Nanobody mutations against a CopG family regulator

The target is a CopG family transcriptional regulator from Oscillatoriales: MPTQFKLPQNSVDDLFAQIWQSGYVSLHARHVLRTLLLEEAYTQDEQATIDRLLYAVRRGWLKVQS

The starting nanobody, numbered sequentially along its chain, is: QVQLVESGGGLVQAGGSLRLSCTASGYFRFMEMLAWYRQAPGKERELVAAINWDGRTKYADSVKGRFTISRDNTKNTVSLQMDSLKPEDTAVYYCNAYLKKSWGSSSQDFWGQGTQVTVSS

Predicted structure:
């Protein structure tokens, strides 16, 4: 189990819930999402959650921290 | 081919209520994200309310406490209950749905034709 690339203990679903409630995609969340996408280290369910999140950003439902 | 059909628009006096409904028909697996947008004459289309797959909601500040979005996955319907209506709420309201057509593929974005809501003072 490669510990140096281990994601935070929060699930992708917990991350989405935090972003949805706050209305912001923080720099931390952006780094987590980038890592998941680049390493393709996500399950089918996580992929769906990521797709939903990116859609919400595209439609302006969520703000992205610069 | 997926179709979104809105209903429930009309003319109402200020302080009144309307309930918009939008039904998705055709071949798809699941309604991911649902929303109502509106567009007043001379203005850009703006988000009114959104509801995600697990029931969490978001509202424009101008409608919070007055409007309620809901979804019915068995009837493939998204609804907008609009209470305490104001003349400023006058617009064409559009249903928007992000639908999963098949497992393993990206979801697709669909729009209804719009329904007119007019609030007289």

All structures and binding effects here are computed predictions, and none comes from an experiment.

Q: The starting nanobody is the first parent, meaning the best design so far. What do Glu32Arg in CDR1 and Tyr98Val in CDR3 do to it?

A: The candidate is predicted to bind much more weakly. In the parent, Glu32 forms a salt bridge with target Arg52, while Tyr98 hydrogen-bonds to target Asp51 and rests against Tyr55. The new pose is uncertain, but arginine would face a like charge and valine cannot make that hydrogen bond.

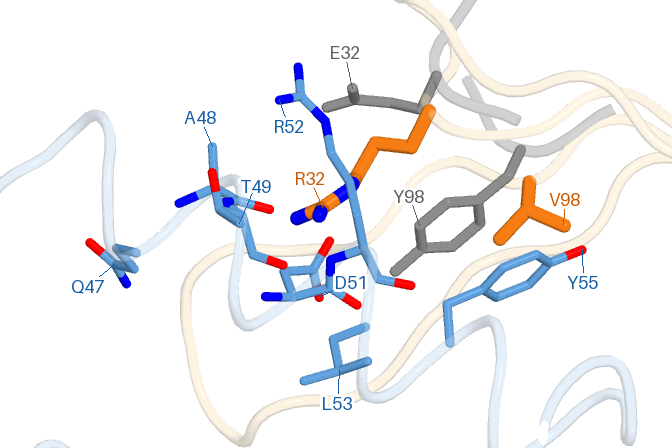
Glu32Arg and Tyr98Val overlaid on the parent's pose near Asp51, Arg52 and Tyr55, with old side chains gray, new ones orange and target residues blue. Here and below, any dashes link polar atoms that lie close in one sampled model; the text follows the consensus of the predictions, so the two can differ.

Q: What about Leu34Ser in CDR1 with Asn96Tyr in CDR3?

A: Predicted binding is much weaker. Leu34 only grazes target Trp61, and Asn96 hydrogen-bonds to target Tyr55. No reliable pose emerges; serine may undermine the nanobody's core, or tyrosine may crowd the interface.

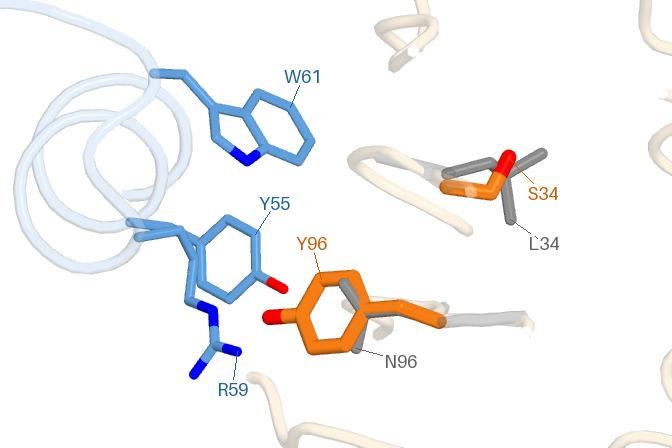
Leu34Ser and Asn96Tyr on the parent's pose, near target Tyr55 and Trp61.

Q: How does Asn96Ile fare alone?

A: It is predicted to bind more weakly. Its placement is uncertain, but isoleucine's side chain cannot hydrogen-bond to target Tyr55, which suggests that asparagine's amide matters.

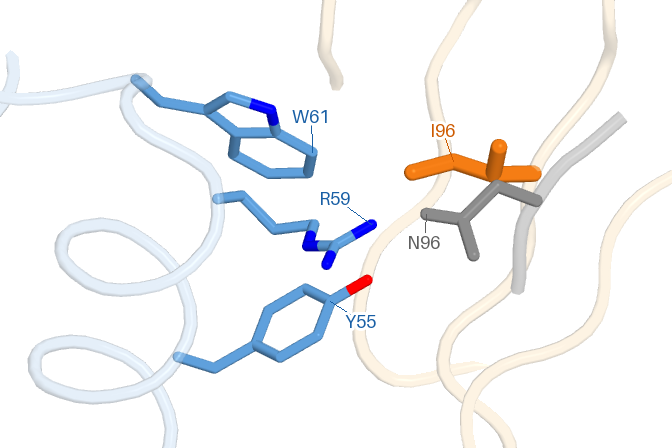
Asn96Ile beside target Tyr55, Arg59 and Trp61.

Q: What follows from Asp109Tyr in CDR3?

A: Much weaker binding is predicted. Asp109 lies against target Tyr55, hydrogen-bonds to it and forms a salt bridge with target Arg59. Tyrosine is bulkier and uncharged, which may explain why no dependable pose is found.

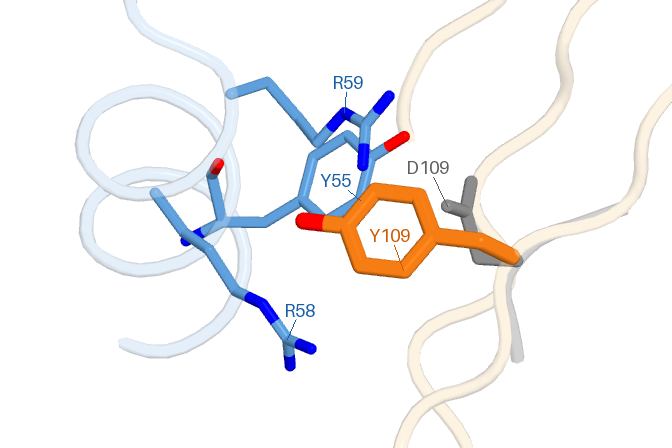
Asp109Tyr on the parent's pose, near target Tyr55 and Arg59.

Q: And Tyr98Phe together with Asp109Ala?

A: This pair is also predicted to bind much more weakly, with its pose unresolved. Phenylalanine lacks the hydroxyl for bonding to target Asp51, and alanine lacks the carboxylate for Tyr55 and Arg59. Either loss could be responsible.

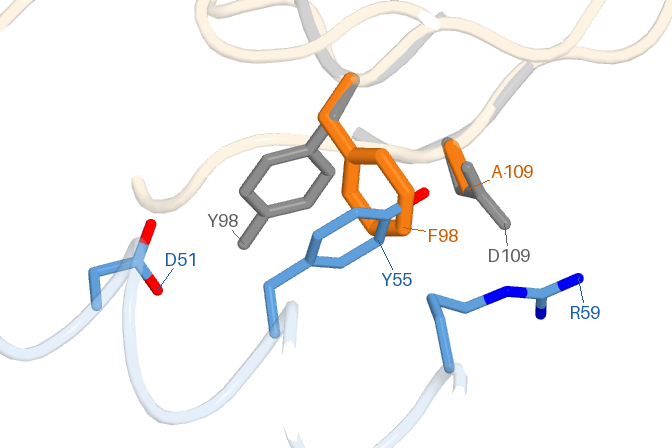
Tyr98Phe and Asp109Ala on the parent's pose, near target Asp51, Tyr55 and Arg59.

Q: In CDR2, what do Ala50Met and Arg56Met do?

A: The candidate is expected to bind more weakly. Ala50 sits against target Trp61, and Arg56 lies along target Ala17 and Trp20. Methionine may be too large at position 50, though the new contacts are uncertain and the mutations are not separated.

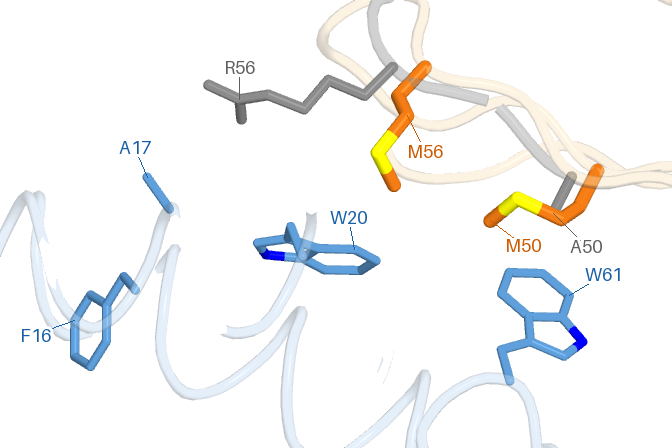
Ala50Met and Arg56Met near target Ala17, Trp20 and Trp61.

Q: What is the effect of Glu32Gln?

A: Modelled binding becomes much weaker, and the pose is unreliable. Glutamine keeps glutamate's shape but drops its charge, so the salt bridge to target Arg52 appears to be what counts.

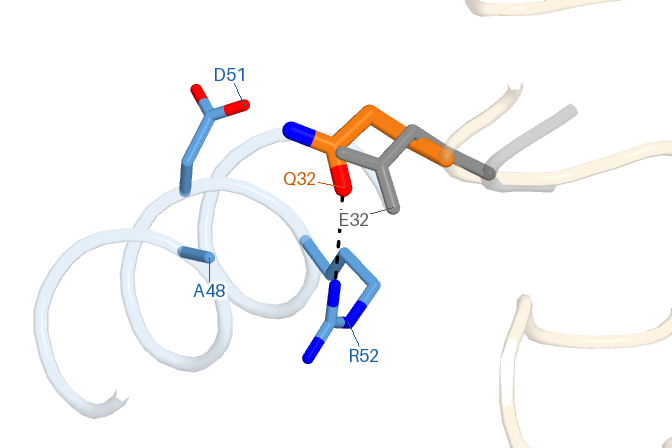
Glu32Gln beside target Asp51 and Arg52.

Q: How do Arg56Ile and Lys58Gln, both in CDR2, compare with the parent?

A: They are predicted to weaken binding. Ile56 still meets target Trp20 but trades Ala17 for Gln21. Gln58 keeps lysine's hydrogen bond to the Trp20 backbone while losing its packing there.

Elsewhere, nanobody Trp53 gains contact with Trp20 as Asn52 loses it, Tyr98 stops packing against target Asp51, and Tyr37's bond to target Arg59 shifts to that residue's backbone. Shorter side chains may cover the Trp20 patch less well.

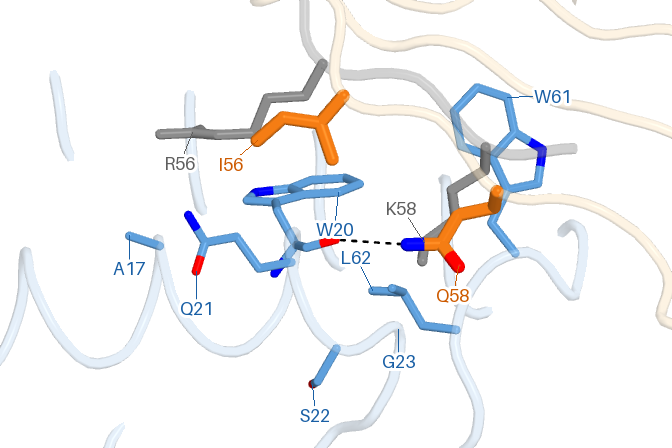
Arg56Ile and Lys58Gln near target Ala17, Trp20 and Gln21.

Q: What does Ala35Asn in CDR1 do?

A: The prediction is much weaker binding. Ala35's methyl group nestles against target Trp61. A larger, polar amide probably fits that spot poorly, although no trustworthy pose shows how.

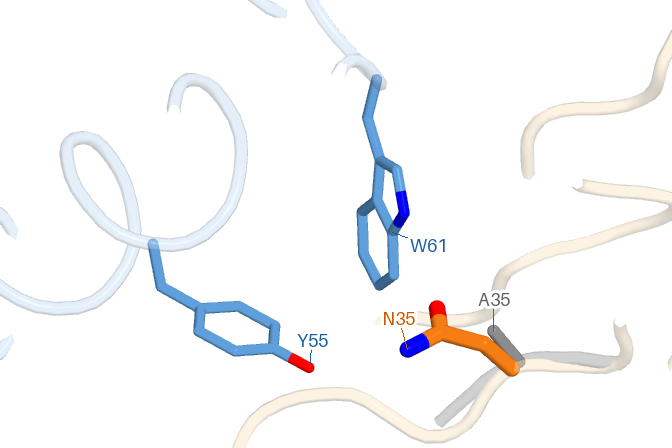
Ala35Asn on the parent's pose, near target Tyr55 and Trp61.

Q: What about Phe30Tyr in CDR1 with Lys58Tyr?

A: This candidate is predicted to bind more weakly. Position 30 only brushes target Arg52 with either ring. Tyr58 preserves lysine's contacts with target Trp20 and also reaches Trp61.

Nanobody Trp53 again replaces Asn52 against Trp20, Tyr37's bond moves to the target's Arg59 backbone, and Arg56 leaves target Ala17. These exchanges do not clearly explain the result.

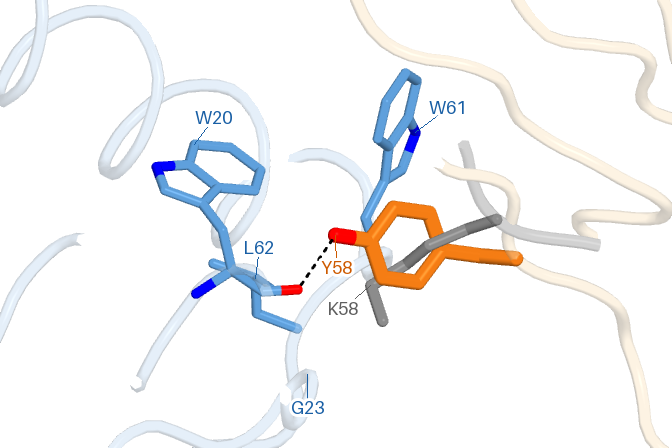
Lys58Tyr beside target Trp20 and Trp61.

Q: And Leu34Ile with Lys58Leu?

A: Weaker binding is expected, with no settled pose. Leu34 has little contact with target Trp61 to lose, whereas leucine at 58 lacks a polar tip for the target's Trp20 backbone. That is a plausible cause, but it is not isolated.

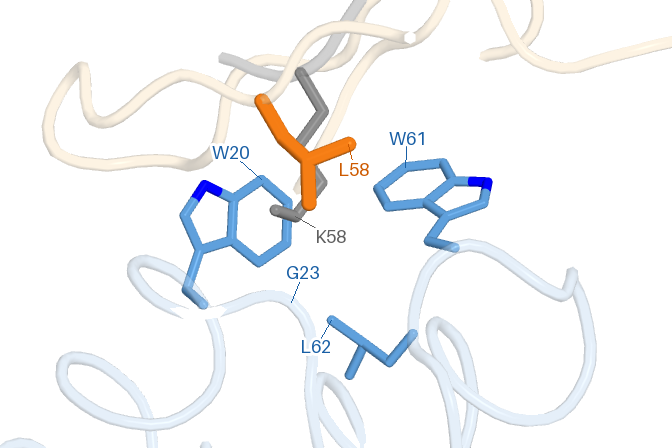
Lys58Leu near target Trp20, Gly23 and Trp61.

Q: What happens with Glu32Ala and Asp109Leu?

A: Together they are predicted to bind much more weakly. The geometry is uncertain, but both acids that pair with target Arg52 and Arg59 are gone, and nonpolar side chains cannot replace salt bridges.

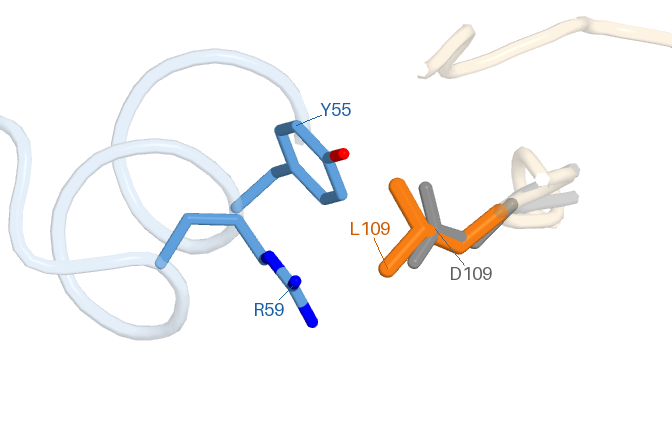
Asp109Leu on the parent's pose, near target Tyr55 and Arg59.

Q: How does Glu32Gln fare alongside Trp53Met in CDR2?

A: Computed binding is much weaker, and the pose is in doubt. Both original residues contact target Arg52, one through charge and the other through its ring. Glu32Gln alone is already very costly, so little can be inferred about methionine.

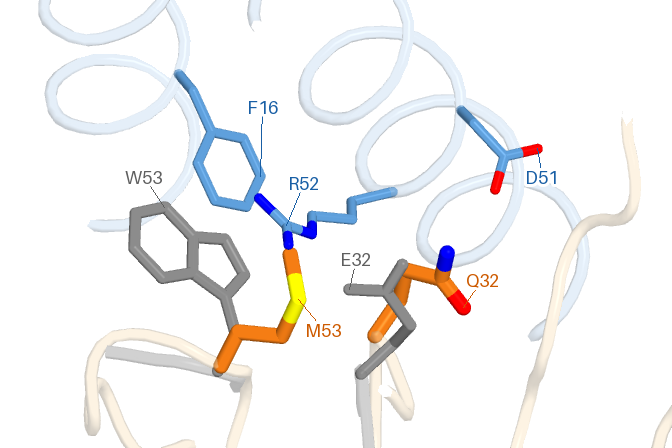
Glu32Gln and Trp53Met on the parent's pose, near target Phe16 and Arg52.

Q: What do Trp53Ser and Lys58Arg do?

A: The candidate is predicted to bind more weakly. Serine removes the ring lying against target Arg52, while arginine keeps lysine's charge but brings a broader tip toward target Trp20. With the placement unclear, neither can be singled out.

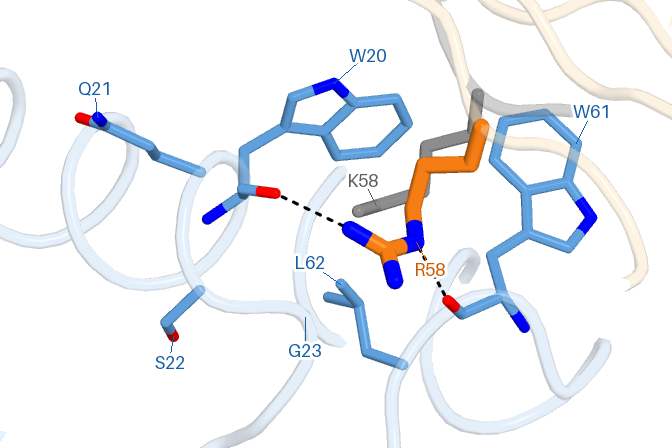
Lys58Arg near target Trp20, Gly23 and Trp61.

Q: What is the effect of Asp109Phe?

A: Binding is predicted to be much weaker, without a dependable pose. Phenylalanine can neither hydrogen-bond to target Tyr55 nor pair with Arg59. Like the tyrosine result, this suggests that a ring cannot stand in for the acid.

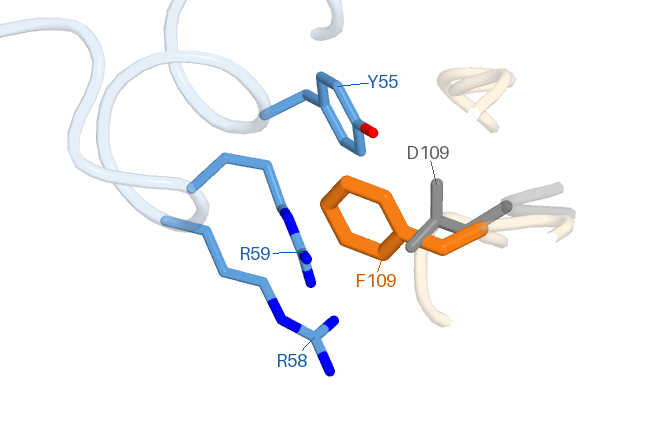
Asp109Phe on the parent's pose, near target Tyr55 and Arg59.

Q: How does Lys58Trp fare?

A: Predicted binding is weaker. Its contacts cannot be assigned reliably, but a rigid indole may be unable to copy the way flexible lysine lies along target Trp20 and bonds to its backbone.

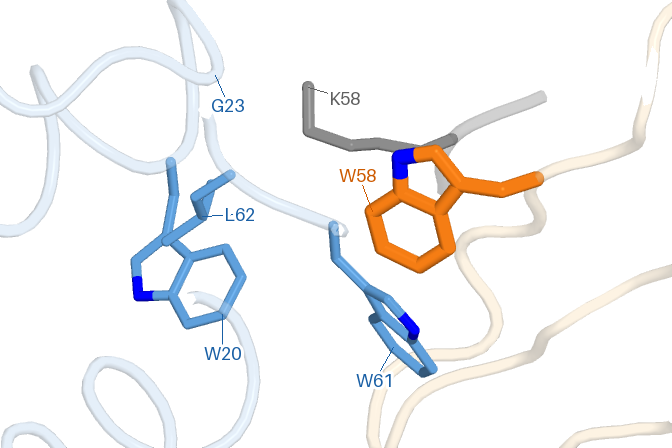
Lys58Trp beside target Trp20 and Trp61.

Q: What follows from Met33Gln in CDR1?

A: It is expected to bind much more weakly. Met33 lies among target Trp20, Arg52, Tyr55 and Trp61. The new pose is undetermined, but a polar amide probably suits this largely aromatic pocket less well than methionine does.

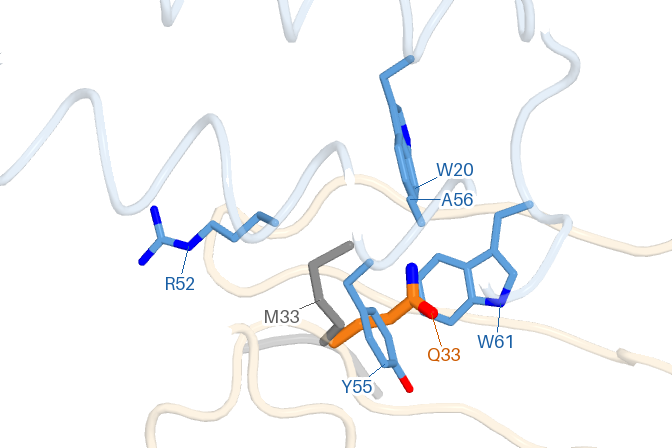
Met33Gln on the parent's pose, among target Trp20, Arg52, Tyr55 and Trp61.

Q: What about Trp53Tyr with Ser107Gly in CDR3?

A: The candidate is predicted to bind more tightly and becomes the parent, carrying both mutations forward. Tyr53 keeps a ring against target Arg52, and position 107 only skims target Asp51 before and after.

The gains lie elsewhere in CDR3. Lys100 forms a salt bridge with target Asp51, while Trp103 settles against target Gln44 and hydrogen-bonds to Asp45. Glycine's flexibility may let the loop reach this helix, but neither mutation is tested alone.

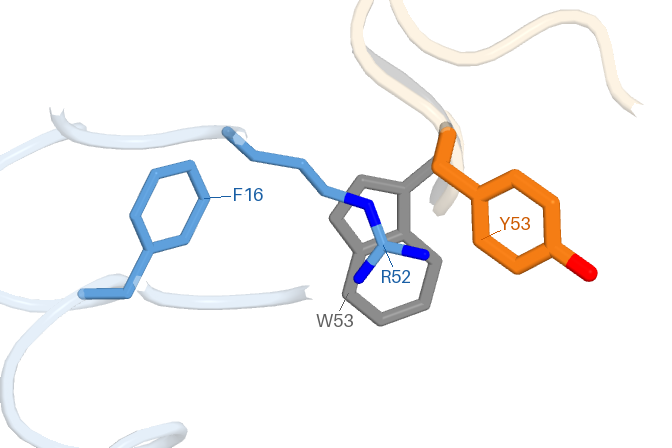
Trp53Tyr beside target Phe16 and Arg52.

Q: What does Asn52Asp in CDR2 do to this parent?

A: Tighter binding is predicted, and the mutation is kept. Nanobody Asp52 retains asparagine's contact with target Trp20 and adds one with Phe16. The fit may be snugger, but no new salt bridge appears, so the contacts do not explain why a charge would help.

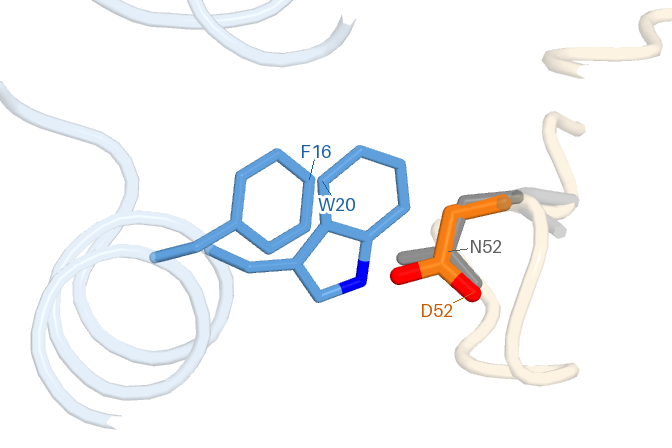
Asn52Asp beside target Phe16 and Trp20.

The best design overall carries Asn52Asp, Trp53Tyr and Ser107Gly. It is predicted to bind much more tightly than the starting nanobody, with moderate confidence in the modelled interface.

Its sequence is: QVQLVESGGGLVQAGGSLRLSCTASGYFRFMEMLAWYRQAPGKERELVAAIDYDGRTKYADSVKGRFTISRDNTKNTVSLQMDSLKPEDTAVYYCNAYLKKSWGSSGQDFWGQGTQVTVSS

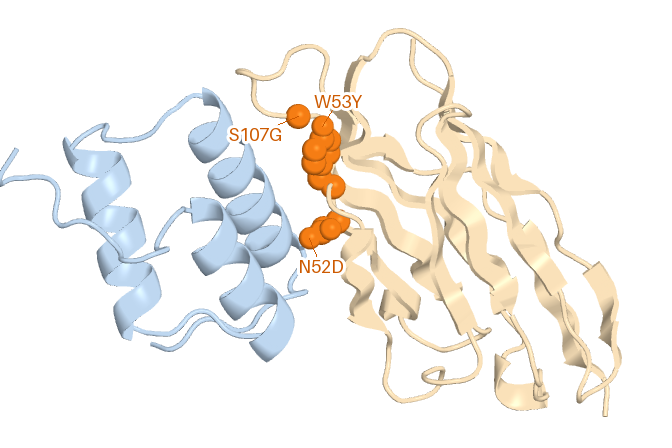
The final complex, with the target pale blue, the nanobody pale orange and side chains that differ from the start as orange spheres.

For this target, the predictions favor acids at nanobody positions 32 and 109, facing target Arg52 and Arg59. They also favor hydrogen-bonding side chains at 96 and 98, for target Tyr55 and Asp51. The aromatic patch around target Trp20 and Trp61 appears to want methionine at 33 and a small residue at 35, and perhaps at 50, with framework Tyr37 and Leu47 also meeting Trp61.

In CDR2, the favored combination is Asp52, Tyr53, Arg56 and Lys58, while in CDR3 Lys100 and Trp103 extend the interface along the target helix from Gln44 to Asp51. The predictions argue against neutralizing the acids at 32 and 109, putting polar amides at 33 or 35, or replacing Asn96 or Lys58 with hydrophobic side chains.